User: The target is a pyridoxamine 5'-phosphate oxidase N-terminal domain-containing protein from Dictyobacteraceae.

Target sequence: MPTFSTMFQSLLAAEYLNLTTFRKDGRAVPTPVWFAEANGVLYVETGKEYGKVKRIRHTARVTLAPCTVRGKVTGPLFSGEARLVTTTAEVFVAKGAMQRKYGWKRSLYYFASELFAIFSRKASDDFAYLAIHPSLSQQE

Starting minibinder: SEEEAEEEAFRRLVEAYRRFMRALRRVVREGEGLDELLREARAFIRAMRALERLFPALSAGRPDD

A model of the two together, with the target as the first chain:
Amino acid sequence: MPTFSTMFQSLLAAEYLNLTTFRKDGRAVPTPVWFAEANGVLYVETGKEYGKVKRIRHTARVTLAPCTVRGKVTGPLFSGEARLVTTTAEVFVAKGAMQRKYGWKRSLYYFASELFAIFSRKASDDFAYLAIHPSLSQQE
Amino acid sequence: SEEEAEEEAFRRLVEAYRRFMRALRRVVREGEGLDELLREARAFIRAMRALERLFPALSAGRPDD
Repeated sequence: MPTFSTMFQSLLAAEYLNLTTFRKDGRAVPTPVWFAEANGVLYVETGKEYGKVKRIRHTARVTLAPCTVRGKVTGPLFSGEARLVTTTAEVFVAKGAMQRKYGWKRSLYYFASELFAIFSRKASDDFAYLAIHPSLSQQE
Repeated sequence: SEEEAEEEAFRRLVEAYRRFMRALRRVVREGEGLDELLREARAFIRAMRALERLFPALSAGRPDD
């Protein structure tokens, strides 16, 4: 009954994404993340020095599934390839997509995060954006 | 449930934000109340940190070895 297009739209409607990246030895590392879609590309905000960024530099292949806030998978898996976003223009696209999807929650969270950086005297902005291109073929 | 816990955690963050903004407006308008502003800022940060600890998806997927 559900088509690939229907299942993919269900993924896009999910609040959270279970993004799986892989270690050199092939071990899967699932992490629940915020994500937003623009023009068929899924964007993920992450810490510049986080493990998923390092893993993607080694192995661009990823799997994707809709999940709960705690990471419990709620739908079918998809495959894709991830890359780091490197241009200012694409960063703006990713930021816009994230703001449209999460709105006040994202604004409030990042405002609190900036305040924390000030109080702790830490740098506040080492985000990286991942661009994920879903595979044309389904993975189940 | 997870949904109830998530809703409650965001509600608490909104409440802390409102208190912080009230304190901020008082400092701007009256030029005093800095101690209260700092207290409310810390409370707002604590609410954000509590939210992060409860819900991994909100912390941008922390690194894992």

All structures and effects on binding here are computed, and none has been checked by experiment.

What does P56Y do in the binder's C-terminal loop?

Model: Computed binding goes down. Pro56 rests against target Arg70, whereas the tyrosine design cannot be placed reliably on the target. Proline's rigid ring may help shape the loop, though there are no new contacts to confirm this. The starting design remains the parent, on which the next design is built.

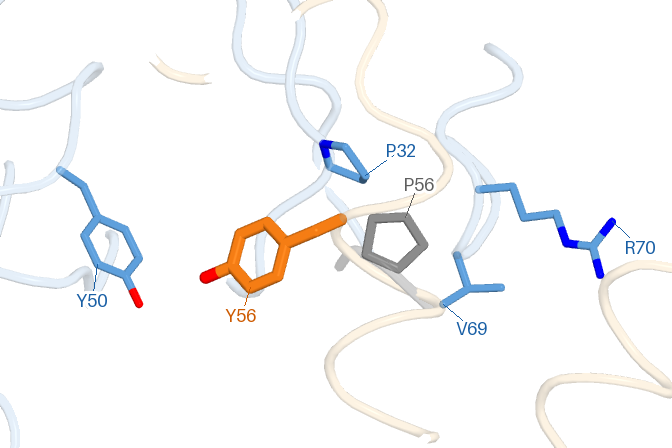
P56Y, with the old side chain gray, the new one orange, and target Pro32, Tyr50, Val69 and Arg70 blue. In every panel, a dashed line is a polar contact in that particular model; the text goes by what most predictions agree on, which may be fewer bonds.

User: What about Y17W, in the first helix?

Model: This design ranks lower and is dropped. Tyr17 lies against Leu108 and Phe111 on a hydrophobic target helix, and with tryptophan no dependable binding arrangement emerges. The larger ring may fit that space poorly.

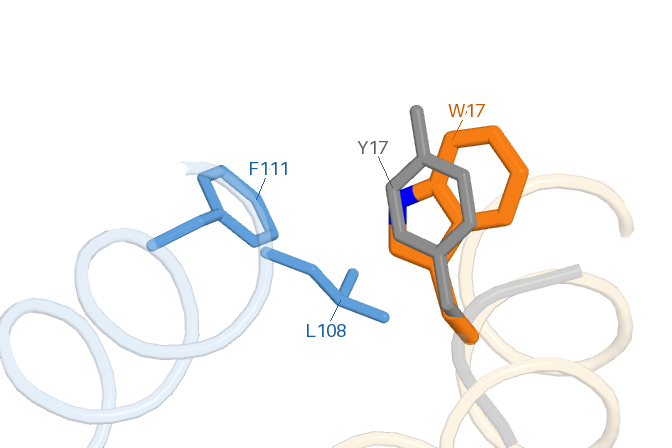
Y17W beside target Leu108 and Phe111.

User: And R62Y, in the loop?

Model: Predicted binding is about the same, so the parent stays. Arg62 only grazes target Tyr50, while the tyrosine meets target Thr31 and Pro32 and makes a backbone hydrogen bond to Lys52. Binder Asp65 also switches its backbone hydrogen bond from target Arg23 to Arg55. The rearranged contacts bring no net benefit.

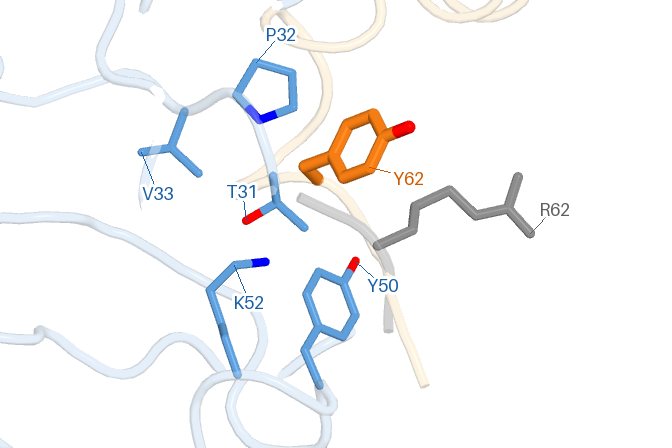
R62Y with target Thr31, Pro32, Tyr50 and Lys52.

User: How does F10W, in the first helix, fare?

Model: It is a far better predicted binder and becomes the parent. Like phenylalanine, Trp10 sits against target Trp104 and Lys105. Elsewhere, binder Glu6 gains contact with target Val69 and binder Phe55 with target Arg70, while binder Asp65 loses its bond to target Arg23. Since position 10 keeps the same partners, the likely explanation is that the broader indole covers the target's aromatic ring and lysine carbon chain more fully.

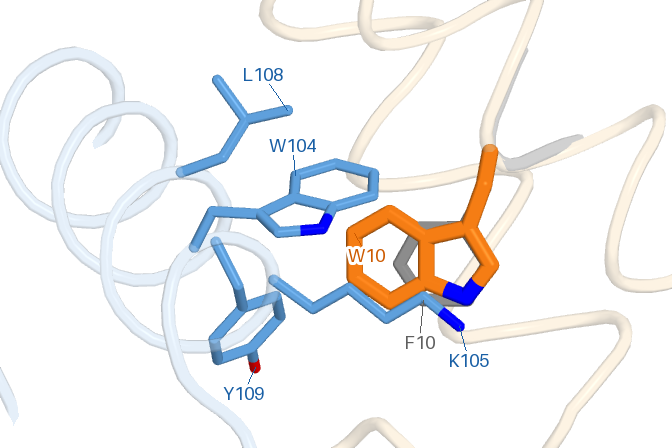
F10W near target Trp104, Lys105, Leu108 and Tyr109.

User: What happens with G61K in the loop?

Model: The ranking hardly moves, and Gly61 is retained. Glycine makes a backbone hydrogen bond to target Lys52. Lysine gives that up and only brushes target Tyr50 and Asp125, which suggests that this bond is dispensable here.

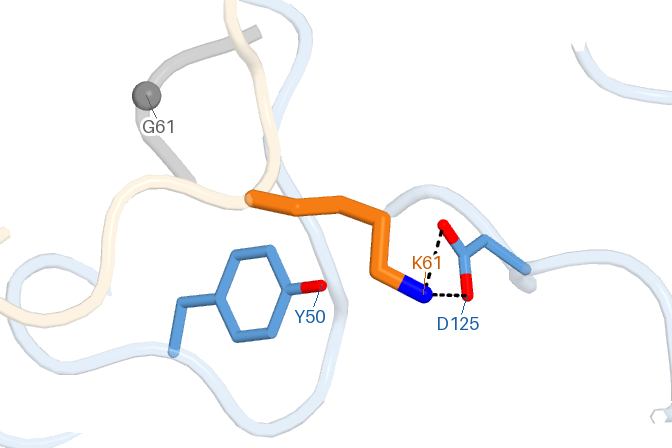
G61K near target Tyr50 and Asp125, with the old binder laid onto the new pose.

User: What about E2H, L54D and R62I together?

Model: The predicted effect is negative, so none is kept. In the first helix, Glu2 hydrogen-bonds to target Thr68 and touches Arg70, whereas histidine leaves Thr68 and bonds to Arg70. At the end of the second helix, Leu54 has only slight contact with that arginine, and aspartate makes a backbone hydrogen bond to it. Ile62, like Arg62, scarcely reaches the target. Losing the Thr68 contact may matter, but the three effects cannot be separated.

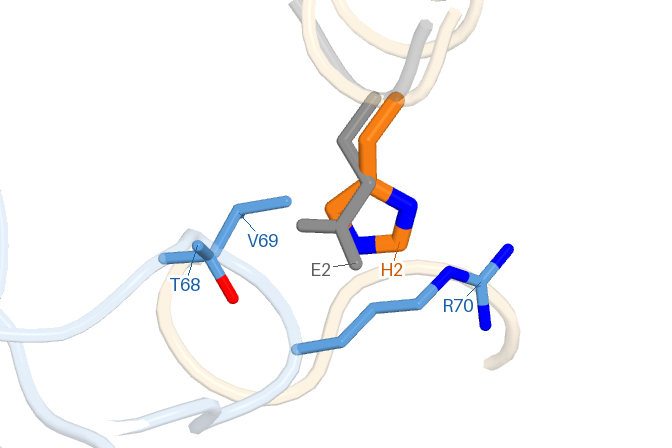
E2H with target Thr68, Val69 and Arg70.

User: And F55A, where the loop begins?

Model: Computed binding goes up, making this the parent. Phe55 leans on target Val69 and Arg70, while alanine only skims target Tyr16 and Val69. Binder Ala57 loses its backbone bond to Val69, but binder Arg53 gains one to Arg70, and binder Leu58 and Ala60 settle against target Tyr109 and Thr46, respectively. Removing the ring may let the rest of the loop sit more comfortably.

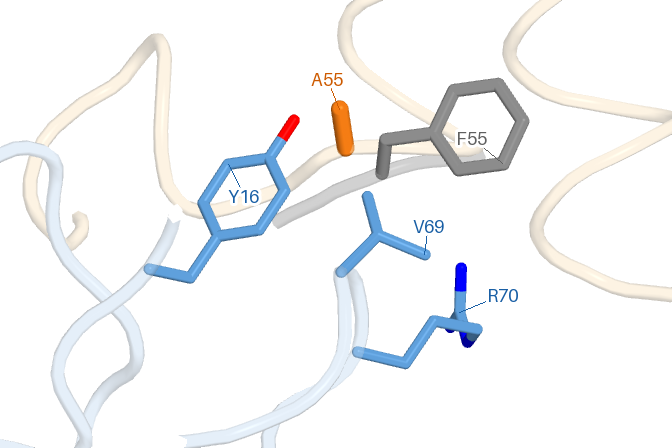
F55A beside target Tyr16, Val69 and Arg70.

User: What does L54A do?

Model: The predicted effect is neutral, and the parent is unchanged. In this parent Leu54 makes a backbone hydrogen bond to target Arg70, while alanine is only loosely in touch with target Val69 and Arg70. Binder Asp65 gains a salt bridge to target Lys122, and binder Ala60 loses its packing against target Thr46. The leucine side chain appears to contribute little.

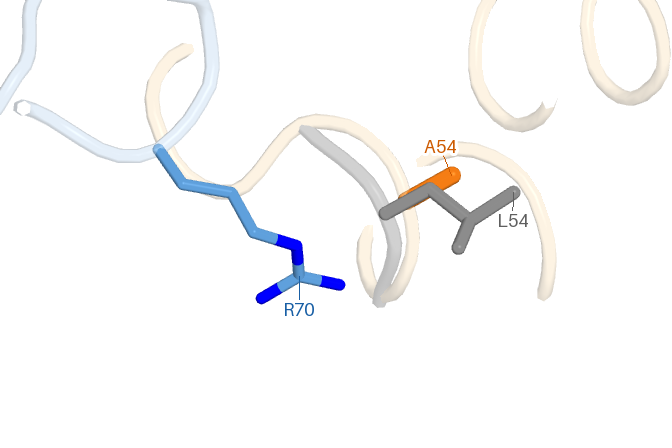
L54A next to target Arg70.

User: What if L54A is combined with L58V and R62D?

Model: This design ranks higher, and all three substitutions pass into the new parent. Ala54 again gives up the bond to target Arg70. Val58 keeps leucine's contacts with target Trp34 and Tyr109 but loses the backbone bond to Tyr109. Where Arg62 hardly engaged the target, Asp62 forms salt bridges with target Lys52 and Arg55, bonds to the Lys52 backbone and touches Gly51. Binder Ala57 also gains backbone bonds with target Trp34 and Val69.

An acid plausibly suits this basic patch better than arginine does. However, while L54A alone is neutral, neither L58V nor R62D is tested alone, so the gain belongs to the combination.

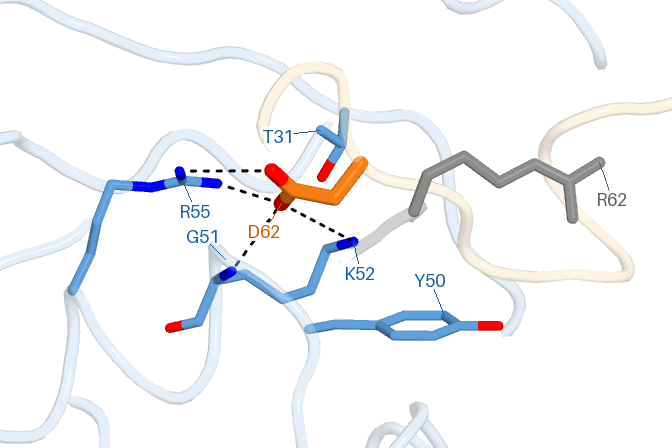
R62D with target Gly51, Lys52 and Arg55.

User: How about A57I in the loop?

Model: It is predicted to weaken binding greatly, so Ala57 stays. Alanine nestles among target Tyr16, Pro32, Val33 and Val69, with its backbone bonded to those of Trp34 and Val69. Isoleucine keeps the same neighbors but loses both bonds. Its branched side chain probably holds the loop too far out of a tight site.

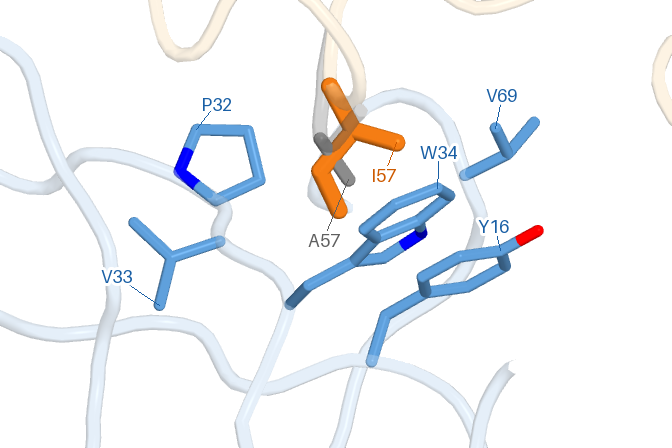
A57I among target Tyr16, Pro32, Val33, Trp34 and Val69.

User: What comes of W10N, A57R and A60Y?

Model: Computed binding goes down sharply, and the design is set aside. In the parent, Trp10 contacts target Trp34, Trp104 and Lys105, Ala57 fills its small site, and Ala60 touches target Thr46. The variant has no trustworthy bound structure. Both lost aromatic packing and crowding in the loop are plausible causes, but no single substitution can be blamed.

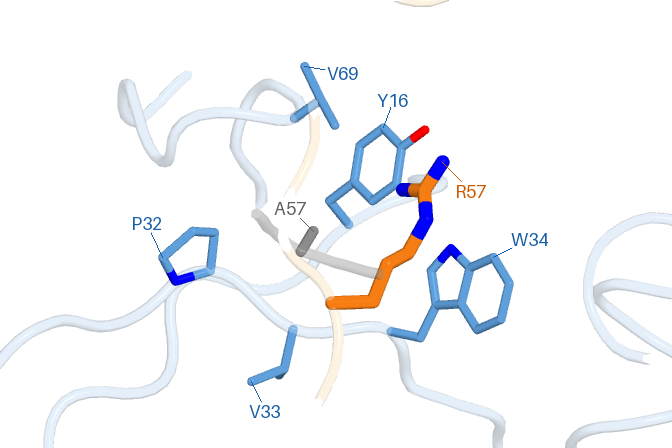
A57R laid onto the parent's pose, near target Tyr16, Pro32, Trp34 and Val69.

User: And E3Y, F44L and G61N?

Model: This ranks about level with the parent and is not adopted. Position 3, in the first helix, has no lasting target contact with either residue. In the second helix, Leu44 keeps phenylalanine's contacts with target Phe111, Ala112 and Leu115 but misses Leu108. Asn61 preserves glycine's backbone bond to target Lys52. A smaller hydrophobic residue seems adequate at 44, at least in this combination.

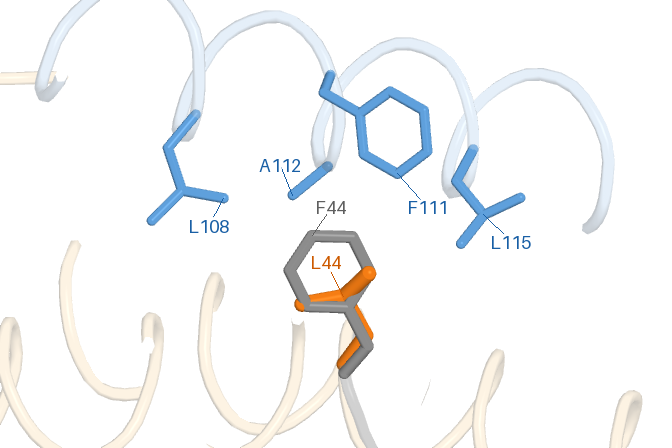
F44L against target Leu108, Phe111, Ala112 and Leu115.

User: What do W10D, R53M and D65V do?

Model: They give a much poorer predicted binder, so the parent stands. Along with Trp10, they replace Arg53, whose backbone bonds to target Arg70, and the terminal Asp65, which touches target Tyr50 and bonds to the Gly51 backbone. The new complex is too uncertain to read contacts from. A short acid is probably a poor match for Trp10's aromatic partners, though the other substitutions may contribute.

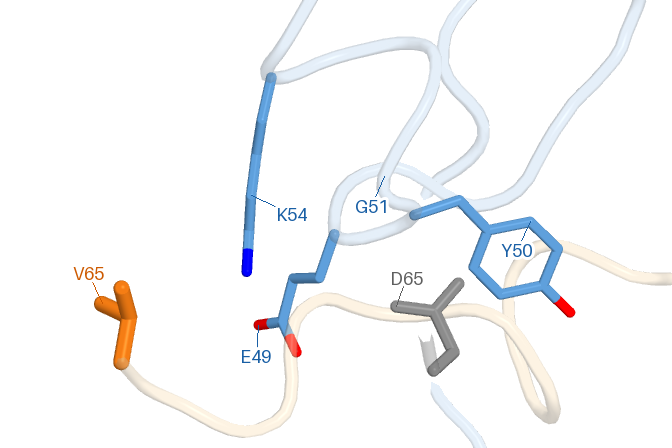
D65V laid onto the parent's pose, near target Glu49, Tyr50, Gly51 and Lys54.

User: What about A60G in the loop?

Model: Computed binding is essentially unchanged, and Ala60 stays. Glycine keeps the backbone bond to target Lys52 but lacks alanine's contact with target Thr46, and binder Pro56 loses touch with target Pro32. The methyl group appears to add little.

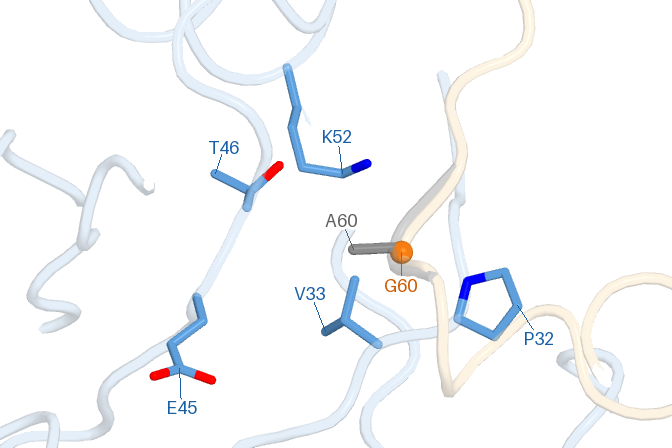
A60G with target Pro32, Thr46 and Lys52.

User: How do V14M, F20Y and R42W fare in the helices?

Model: Together their predicted effect is neutral, and they are not carried forward. Met14 keeps valine's contact with target Trp104 and also reaches Leu108. Tyr20 meets target Phe111 and Leu115 as phenylalanine does, and Trp42 takes arginine's place against target Phe119. The larger side chains seem mostly to cover surface that is already engaged.

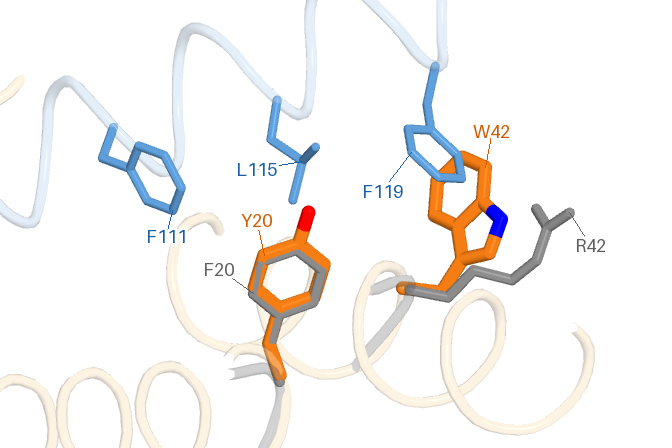
F20Y and R42W beside target Phe111, Leu115 and Phe119.

User: And W10D, P63Y and D64W?

Model: The design ranks far lower and is dropped. In the parent's loop, Pro63 touches target Val29, and Asp64 forms salt bridges with target Arg23 and Arg55. The variant removes that charge as well as the Trp10 ring, and it cannot be positioned with confidence. Every design that replaces Trp10 with a small polar residue ranks far lower, which points to that position, although each carries other substitutions too.

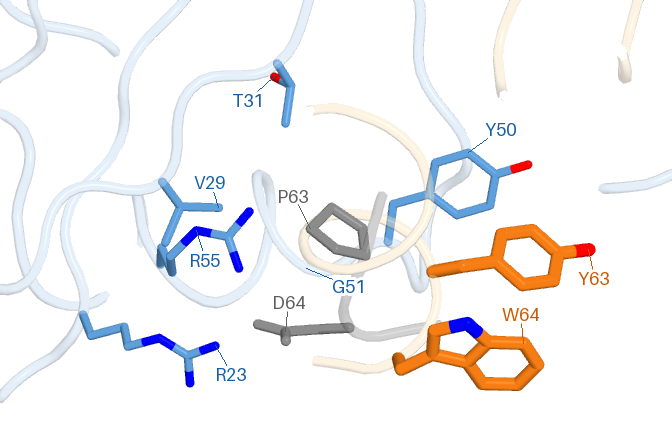
D64W and P63Y near target Arg23, Val29, Tyr50 and Arg55.

User: Which design is best overall?

Model: The one carrying F10W, L54A, F55A, L58V and R62D. It ranks far higher than the start, and its interface is predicted with confidence.

Its sequence: SEEEAEEEAWRRLVEAYRRFMRALRRVVREGEGLDELLREARAFIRAMRALERAAPAVSAGDPDD

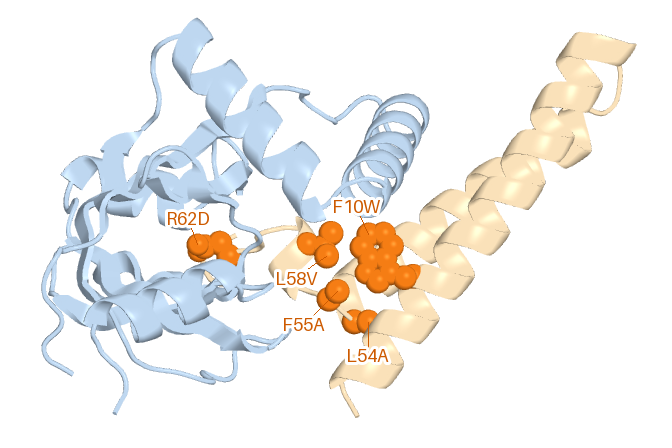
The final complex, with the target pale blue, the binder pale orange and side chains that differ from the start as orange spheres.

User: What does this target want from a binder?

Model: The predictions favor a hydrophobic face against the target helix running from Trp104 to Phe119. Binder position 10 prefers tryptophan to phenylalanine, while 17 prefers tyrosine to tryptophan. Binder Leu13, Val14, Phe20, Phe44, Ile45 and Met48 extend this face, and binder Glu52 hydrogen-bonds to target Tyr109. Extra bulk at 14, 20 and 42 brings no computed gain.

In the binder's loop, the predictions favor alanine at 55 and especially at 57, where a small side chain appears to allow backbone pairing with target Trp34 and Val69. Proline is preferred to tyrosine at 56, while 60 accepts glycine and 61 tolerates larger polar residues. Aspartates at 62 and 64 complement target Arg23, Lys52 and Arg55, although their support comes only from combined substitutions. The main things to avoid are a small polar residue at 10 and a bulky one at 57.